The target is apolipoprotein M from Pseudocrenilabrinae, a group of cichlid fishes, and the binder is a nanobody. The site combines a largely hydrophobic helix face with neighbouring strands and loops that bear aromatic and charged side chains.

Target sequence: MFAILLTVLCLVSVSRSAPMACEKLVKPLEQFDFQNGTGRWSLVALSLKDRAIENALRSVLDYYSVAVDIQNSSYIRAERVADRCQYHHHDFTLEGHVLTPKMKNVNLTGTLFYTSCADCMVLTMHIKSPTYNTEHVYLLSRRRQLEQKEMEEFSDQVLCLSMPPPVVLDPKTEFCPVETANQQTDQRTIEVP

Starting nanobody: QVQLVESGGGLVQAGGSLRLSCVVSGSVFGLLFIGWYRQAPGKQRELVAAIITGGRLKYVDSVKGRFTISKDNAKKTVYLQMNSLKPEDTADYFCNLFIRGYFPKLVWGQGTQVTVSS

The two are predicted to dock like this:
Amino acid sequence: MFAILLTVLCLVSVSRSAPMACEKLVKPLEQFDFQNGTGRWSLVALSLKDRAIENALRSVLDYYSVAVDIQNSSYIRAERVADRCQYHHHDFTLEGHVLTPKMKNVNLTGTLFYTSCADCMVLTMHIKSPTYNTEHVYLLSRRRQLEQKEMEEFSDQVLCLSMPPPVVLDPKTEFCPVETANQQTDQRTIEVP
Amino acid sequence: QVQLVESGGGLVQAGGSLRLSCVVSGSVFGLLFIGWYRQAPGKQRELVAAIITGGRLKYVDSVKGRFTISKDNAKKTVYLQMNSLKPEDTADYFCNLFIRGYFPKLVWGQGTQVTVSS
């Protein structure tokens, strides 16, 4: 009985710390102030479940950057690989902490989460199509590089969400220029450089 | 639907050469790179060489100076010229697209076997 109680107390102490810390870290954000949300955000880090995709992404980090330009109920994801940019446009709705981008043939459901970083956003995205069903977690910020404490919080957060350790983008890579609102890129055929 | 078809594998003596081809059919949105991976039995699939969108080339250290990746846009074909082949290069070789469209994903071919005998 005493040895069982000590074992339970040790496990409960560790479990109580982890569940309580996780409960805070996985608390959905109640309201996002979109007046402060407009403009350019940097993708600082992400977590994704597919190890092959993670490894492919790690192989291009020194050539890769992502900026997200938010405007009212739309955003433009500006992806740079080496000296080339591609711009992806999405309208979205936001209801509380639920962000729903508009996309053909793919169901996207985003959830905004707590962060102690005032100029950050933490967003999960559940991606479901007939051939693809996965989840990503994104860390966006006005800054390209965050303090160690802020990155540790995000790492703990993705662990609480049962996601792999983050991939951290290189803050030294150039961003794509901001795209004008009237310029859109049609889908490309095979681009073989 | 995007399809990748590899060819050019086979048996070759150490020190020899092979040229792999990958023909891409269908439409691709948001290509980040196209390249070659390999997988030896019991090992993880590893990147060998890639052409990154914008033209930059990447090679794993073990093939630098021996392998050359190239492309022919008119034929929608990517090549891997493999020179000075070693037994350690024995593997299934897979053509691959890394697509950055709305979300990242990988598209694979069925592979072509390369066997390098001593």
């Amino acid at each position: 009985m005493f040895a069982i109680l000590l074992t339970v107390l040790c496990l409960v102490s560790v479990s109580r710390s982890a569940p309580m810390a996780c409960e805070k870290l996985v608390k959905p954000l109640e309201q996002f102030d979109f007046q402060n949300g407009t403009g350019r955000w940097s993708l600082v880090a992400l977590s994704l479940k597919d190890r092959a995709i993670e490894n492919a992404l790690r192989s291009v980090l020194d050539y890769y950057s992502v900026a997200v330009d938010i405007q009212n109920s739309s955003y433009i994801r500006a992806e740079r690989v080496a000296d080339r940019c591609q711009y992806h446009h999405h309208d979205f709705t936001l209801e509380g902490h639920v962000l729903t981008p508009k996309m053909k043939n793919v169901n996207l459901t985003g959830t905004l989460f707590y962060t102690s970083c005032a100029d950050c956003m933490v967003l999960t995205m559940h991606i479901k199509s007939p051939t693809y069903n996965t989840e990503h977690v994104y860390l966006l910020s006005r800054r390209r590089q965050l303090e160690q404490k802020e990155m540790e919080e995000f790492s703990d957060q993705v662990l609480c969400l049962s996601m792999p350790p983050p991939v951290v983008l290189d803050p030294k890579t150039e961003f794509c220029p901001v795209e004008t609102a009237n310029q859109q890129t049609d889908q490309r055929t095979i681009e073989v450089p | 639907q995007v399809q990748l078809v590899e060819s050019g594998g086979g048996l070759v003596q150490a020190g020899g050469s092979l040229r792999l081809s990958c023909v891409v059919s269908g439409s691709v949105f948001g290509l980040l790179f196209i390249g070659w991976y390999r997988q030896a039995p019991g090992k993880q699939r590893e990147l060998v060489a890639a052409i990154i969108t914008g033209g930059r080339l990447k090679y794993v250290d073990s093939v630098k100076g021996r392998f050359t990746i190239s492309k022919d846009n008119a034929k929608k074909t990517v090549y891997l010229q493999m020179n000075s082949l070693k037994p350690e290069d024995t593997a299934d070789y897979f053509c691959n697209l890394f697509i950055r469209g709305y979300f990242p994903k990988l598209v694979w071919g069925q592979g072509t076997q390369v066997t390098v005998s001593s």

Numbering is sequential along each chain, with no antibody scheme. All structures and outcomes are computed rather than measured, so real binding may differ.

Step 1 is F29Y/L106V. The binder's F29, in CDR1, touches target H88, and L106, in CDR3, touches A52 and I53 on the target helix. Predicted binding is diminished. The complex cannot be placed reliably, and neither mutation can be singled out as the cause.

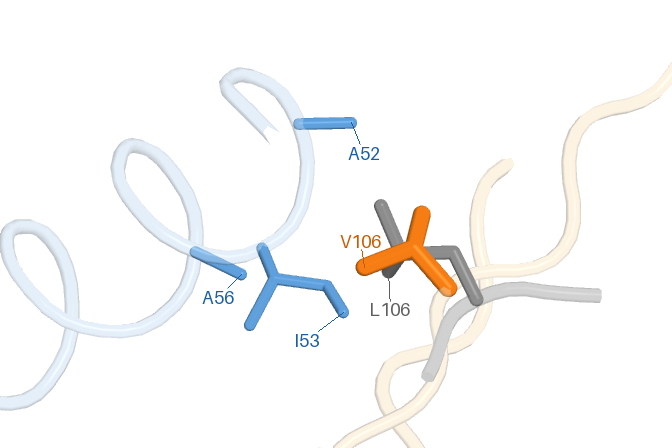
L106V is shown with the old side chain gray, the new one orange, and target A52, I53 and A56 blue. Dashes in these pictures mark polar contacts in a single prediction; only those that persist from model to model count as bonds in the text.

Step 2 puts G101D into the starting design, where the CDR3 glycine's backbone hydrogen-bonds to target R77. With G101D installed, the nanobody is expected to be a far superior binder, and it becomes the current lead. The backbone bond persists, and binder F29 gains contact with target R188. A negative charge may suit the nearby arginines, although no salt bridge appears.

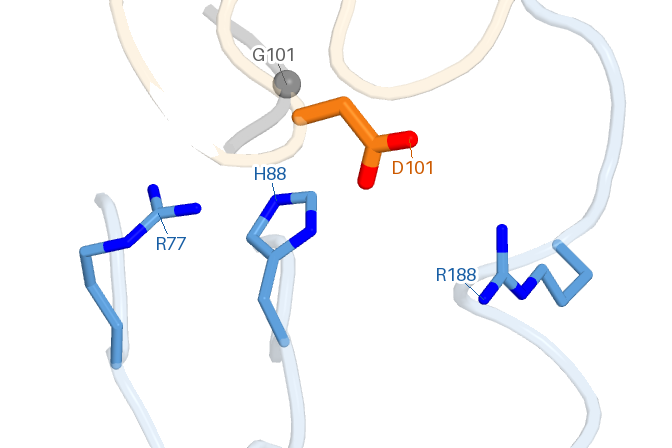
G101D is shown with target R77, H88 and R188.

Step 3 is G54F/D101Y. G54, in CDR2, grazes target D83 and R84, while D101 holds the backbone bond to R77. Predicted affinity goes down. The pose shifts: F54 meets target D83, and Y101 contacts H88 and R188, its backbone now bonding to H88. Added bulk or the lost charge could be responsible.

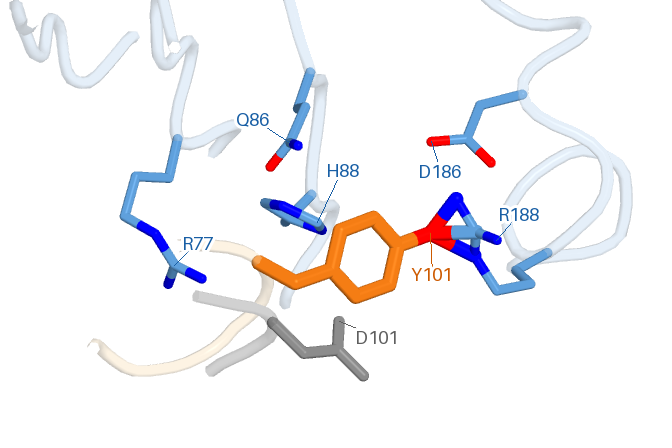
D101Y is shown with target R77, H88 and R188.

Step 4, K58G, removes a CDR2 lysine that rests against target S59 and hydrogen-bonds to its backbone. Modelled binding is diminished. Glycine makes no lasting contact, suggesting that the lysine is a useful tether to the helix.

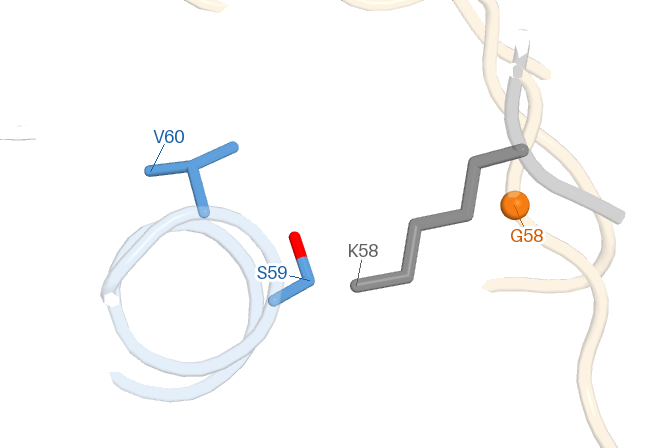
K58G is shown with target S59 and V60.

Step 5, L106D, replaces the leucine lying against target A52 and I53. The nanobody is predicted to be a far inferior binder. No reliable pose emerges, plausibly because a carboxylate is costly to bury against these nonpolar side chains.

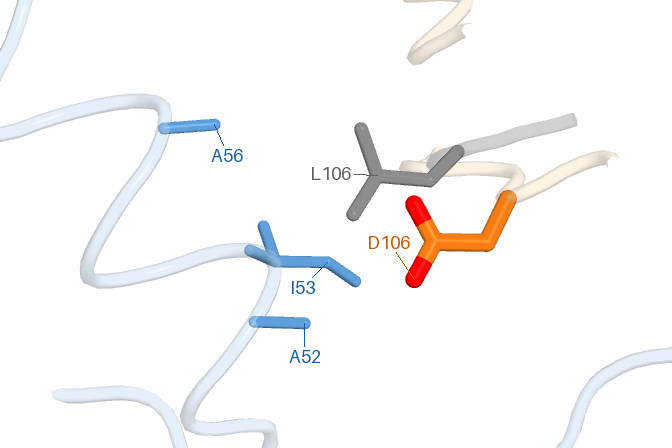
L106D is shown with target A52, I53 and A56.

Step 6 is R56P/F103Y. R56, in CDR2, leans on target Y63, and F103, in CDR3, sits among target V106, I127 and Y132. Predicted affinity goes up, and both mutations join the current lead. Each new residue keeps the same partners, so the contacts do not explain the gain. Proline may stiffen CDR2, but its effect cannot be separated from the tyrosine's.

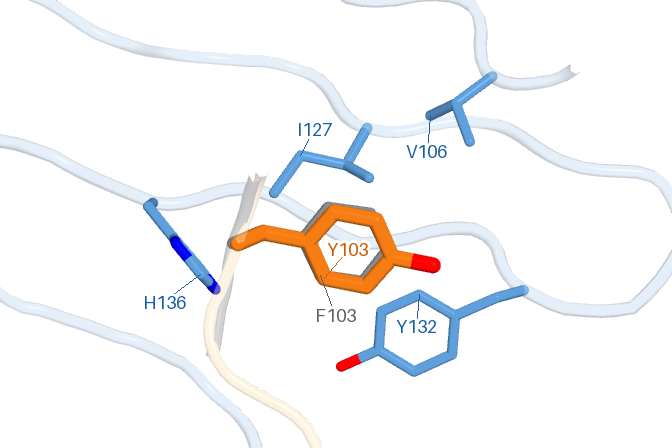
F103Y is shown with target V106, I127 and Y132.

Step 7, F98M, changes the CDR3 ring that covers I53, A56 and L57 on the target helix. Computed binding is greatly diminished. Methionine reaches A56 and L57 but misses I53; a flexible chain probably fills this patch less well than a broad ring.

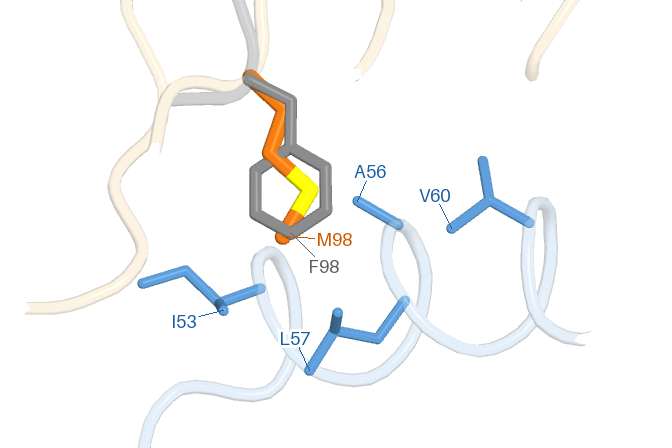
F98M is shown with target I53, A56 and L57.

Step 8 is I34Y/P56F. In the current lead, I34 of CDR1 has no consistent partner and P56 touches target Y63. With the pair installed, an inferior binder is expected. Y34 reaches target P193 and F56 adds A82, while binder L32 loses target V81. The larger rings may disturb the neighbouring fit.

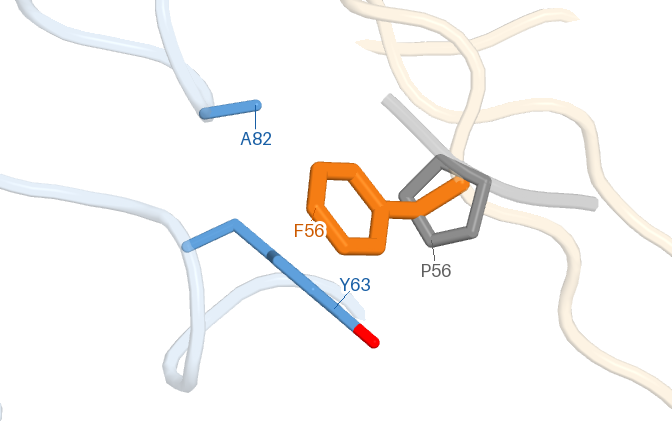
P56F is shown with target Y63 and A82.

Step 9 is F33I/K58V. F33, in CDR1, spans target A56 and V60, and K58 bonds to the backbone of S59. Predicted affinity falls sharply. I33 retains only V60 and V58 has no stable contact. Two holds on the helix seem to weaken together, though their shares of the loss are unknown.

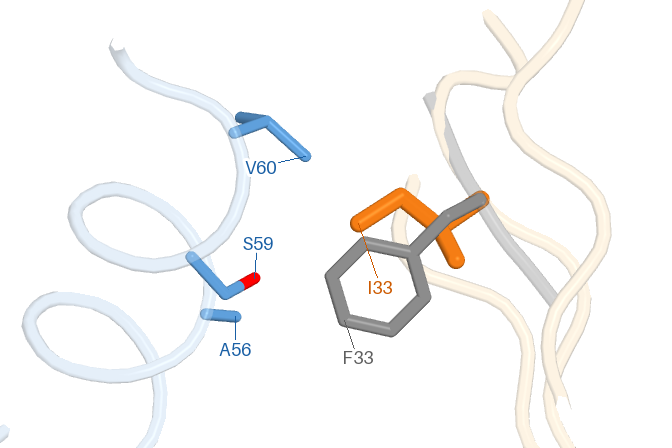
F33I is shown with target A56, S59 and V60.

Step 10, G30Y, adds a ring where CDR1 only brushes target Q86 and H88. Predicted binding is preserved, and the current lead stays. Tyrosine settles against both residues, but binder F98 loses target I53, so gains and losses may cancel.

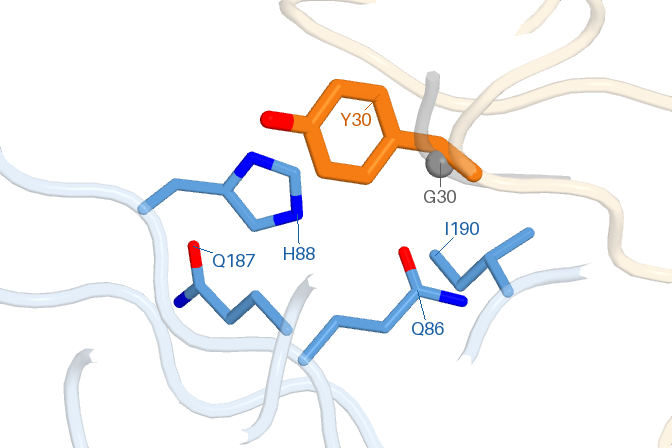
G30Y is shown with target Q86 and H88.

Step 11 is R100N. This CDR3 arginine forms a salt bridge with target E79 and a hydrogen bond to Y64, while lying against the like-charged R77. With R100N installed, a superior binder is predicted, and it becomes the current lead. Asparagine hydrogen-bonds to both R77 and E79, and its backbone also bonds to R77. A neutral amide likely serves this mixed-charge pair better by engaging both without repulsion.

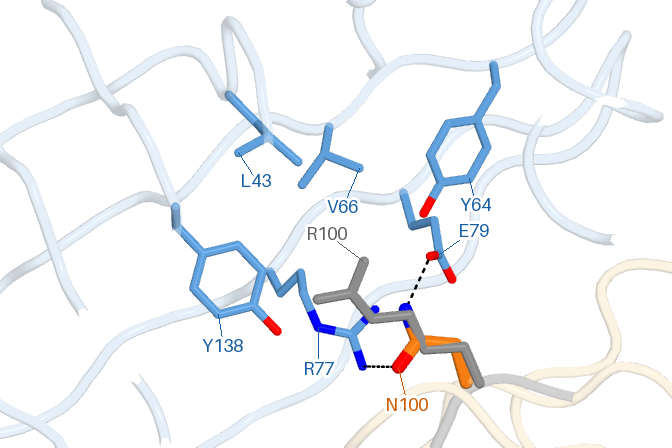
R100N is shown with target Y64, R77 and E79.

Step 12, Y102G, removes the CDR3 ring resting on target H90 and M103. Predicted affinity stays about the same, and the mutation is not kept. Glycine only skims that surface, and binder D101 loses its backbone bond to target R77. Neither the ring nor that bond appears essential here.

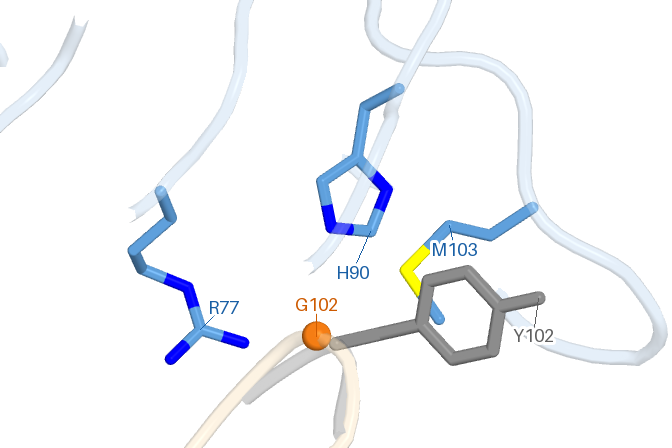
Y102G is shown with target R77, H90 and M103.

Step 13, F29S/Y102G, again takes the ring off target H90 and M103 and also replaces F29, now in faint contact with target R188 and T189. Modelled binding is preserved, leaving the current lead in place. S29 grazes target H88, and G102 behaves as before. The F29 ring also looks dispensable in this background.

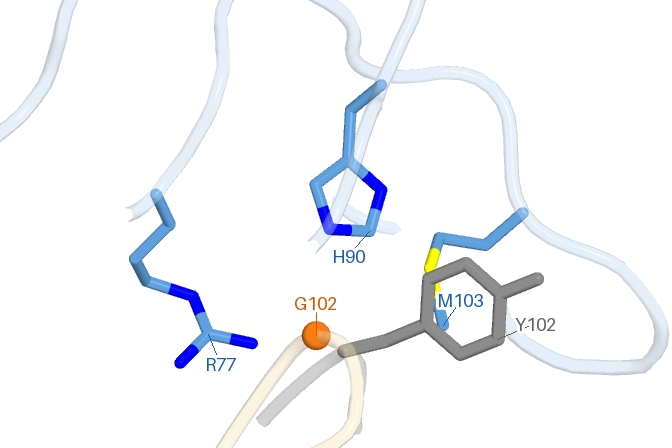
Y102G, here paired with F29S, is shown with target R77, H90 and M103.

Step 14, F98Q, returns to the ring over target I53, A56 and L57. The nanobody is expected to prove a far inferior binder. Glutamine touches only A56; binder F33 loses that same residue, and G30 loses a backbone bond to target Q86. As with methionine, poorer coverage of the hydrophobic helix is the likely cause.

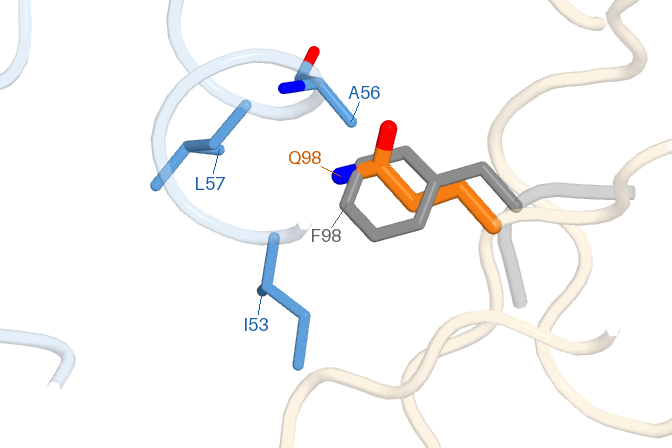
F98Q is shown with target I53, A56 and L57.

Step 15, G54A, alters a glycine that now shares a backbone-to-backbone hydrogen bond with target D83. Predicted affinity is essentially unchanged, and glycine stays. Alanine lies against target D83 and R84 instead, apparently an even trade.

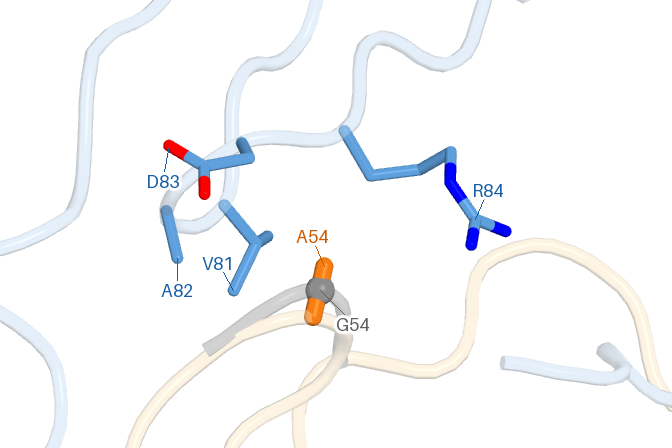
G54A is shown with target D83 and R84.

Step 16, L32F, enlarges a CDR1 leucine nestled among target Y64, E79 and V81. Computed binding is diminished. The ring keeps those partners, but binder N100 loses a hydrogen bond to target R77, suggesting that extra bulk disturbs the adjacent polar network.

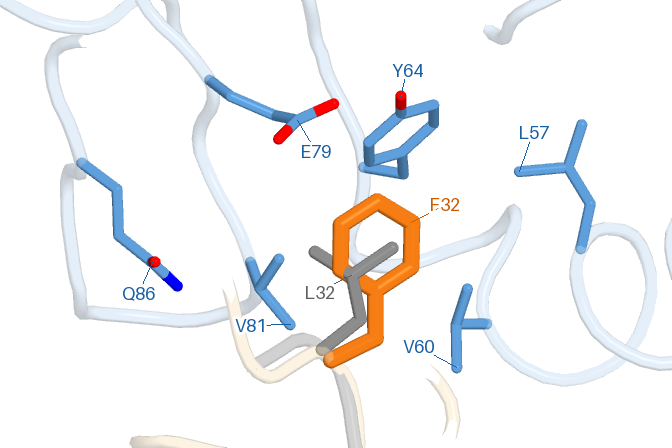
L32F is shown with target Y64, E79 and V81.

Step 17, Y102R, swaps the tyrosine on target H90 and M103 for a charged chain. An equivalent binder is predicted, and tyrosine is retained. Arginine contacts target M103 and V106 and bonds to the backbone of K104. Taken with the glycine result, this points to a permissive position.

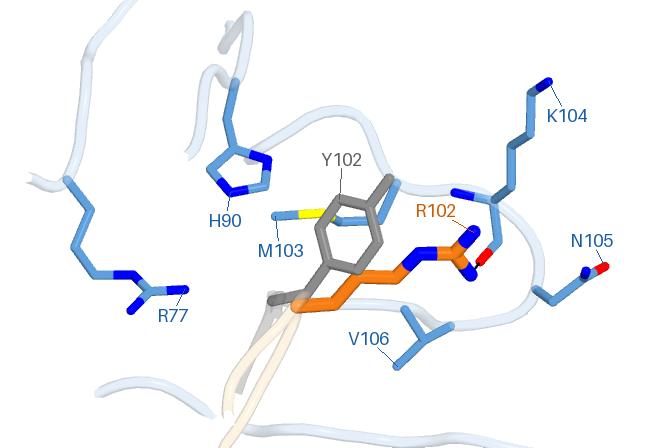
Y102R is shown with target H90, M103, K104 and V106.

Step 18, I34T, changes an isoleucine that now touches P193 at the target's C-terminus. Predicted affinity stays about the same, and the mutation is not adopted. Threonine keeps that contact. Binder N100 again loses a hydrogen bond to target R77, so that loss alone probably does not explain the L32F result.

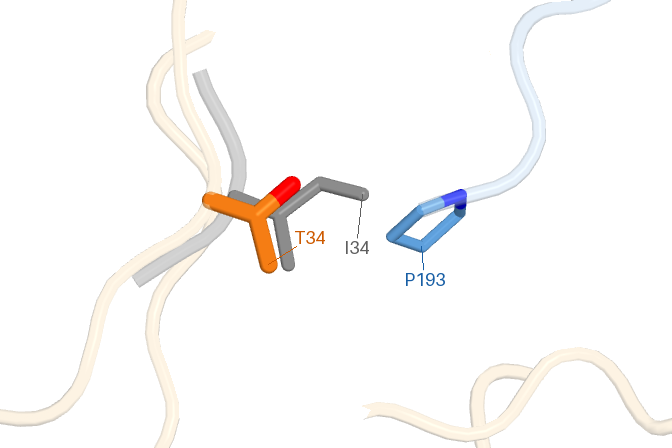
I34T is shown with target P193.

The best design is the lead from step 11, carrying R56P/R100N/G101D/F103Y, and it is predicted to bind far better than the start.

Final sequence: QVQLVESGGGLVQAGGSLRLSCVVSGSVFGLLFIGWYRQAPGKQRELVAAIITGGPLKYVDSVKGRFTISKDNAKKTVYLQMNSLKPEDTADYFCNLFINDYYPKLVWGQGTQVTVSS

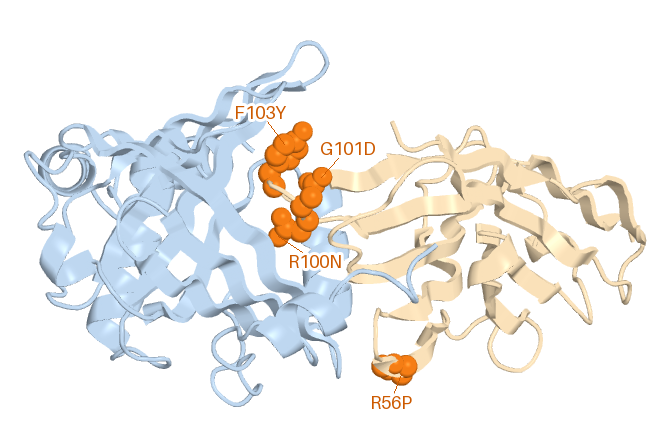
The final complex is shown with the target pale blue, the binder pale orange, and the side chains that differ from the start as orange spheres.

The predictions favor a binder that covers the target helix with large hydrophobic side chains. Phenylalanine at 98 and leucine at 106 have the clearest support, with K58 reaching the backbone of target S59. F33 probably helps too, although it is changed only in a pair. Near target R77 and E79, they favor a neutral hydrogen-bonding asparagine at 100 and an aspartate at 101, the source of the largest gain. Leucine suits position 32, and P56 and Y103 are favored together, facing target Y63 and the V106, I127 and Y132 patch respectively.

The changes to avoid are a flexible or polar replacement for F98, a negative charge at 106, removal of K58, arginine at 100 and a bulkier ring at 32. The aromatic pairs G54F/D101Y and I34Y/P56F also lower predicted affinity despite making new contacts. Binder position 102 accepts very different side chains, and F29S (alongside Y102G), G30Y, I34T and G54A are tolerated without predicted benefit.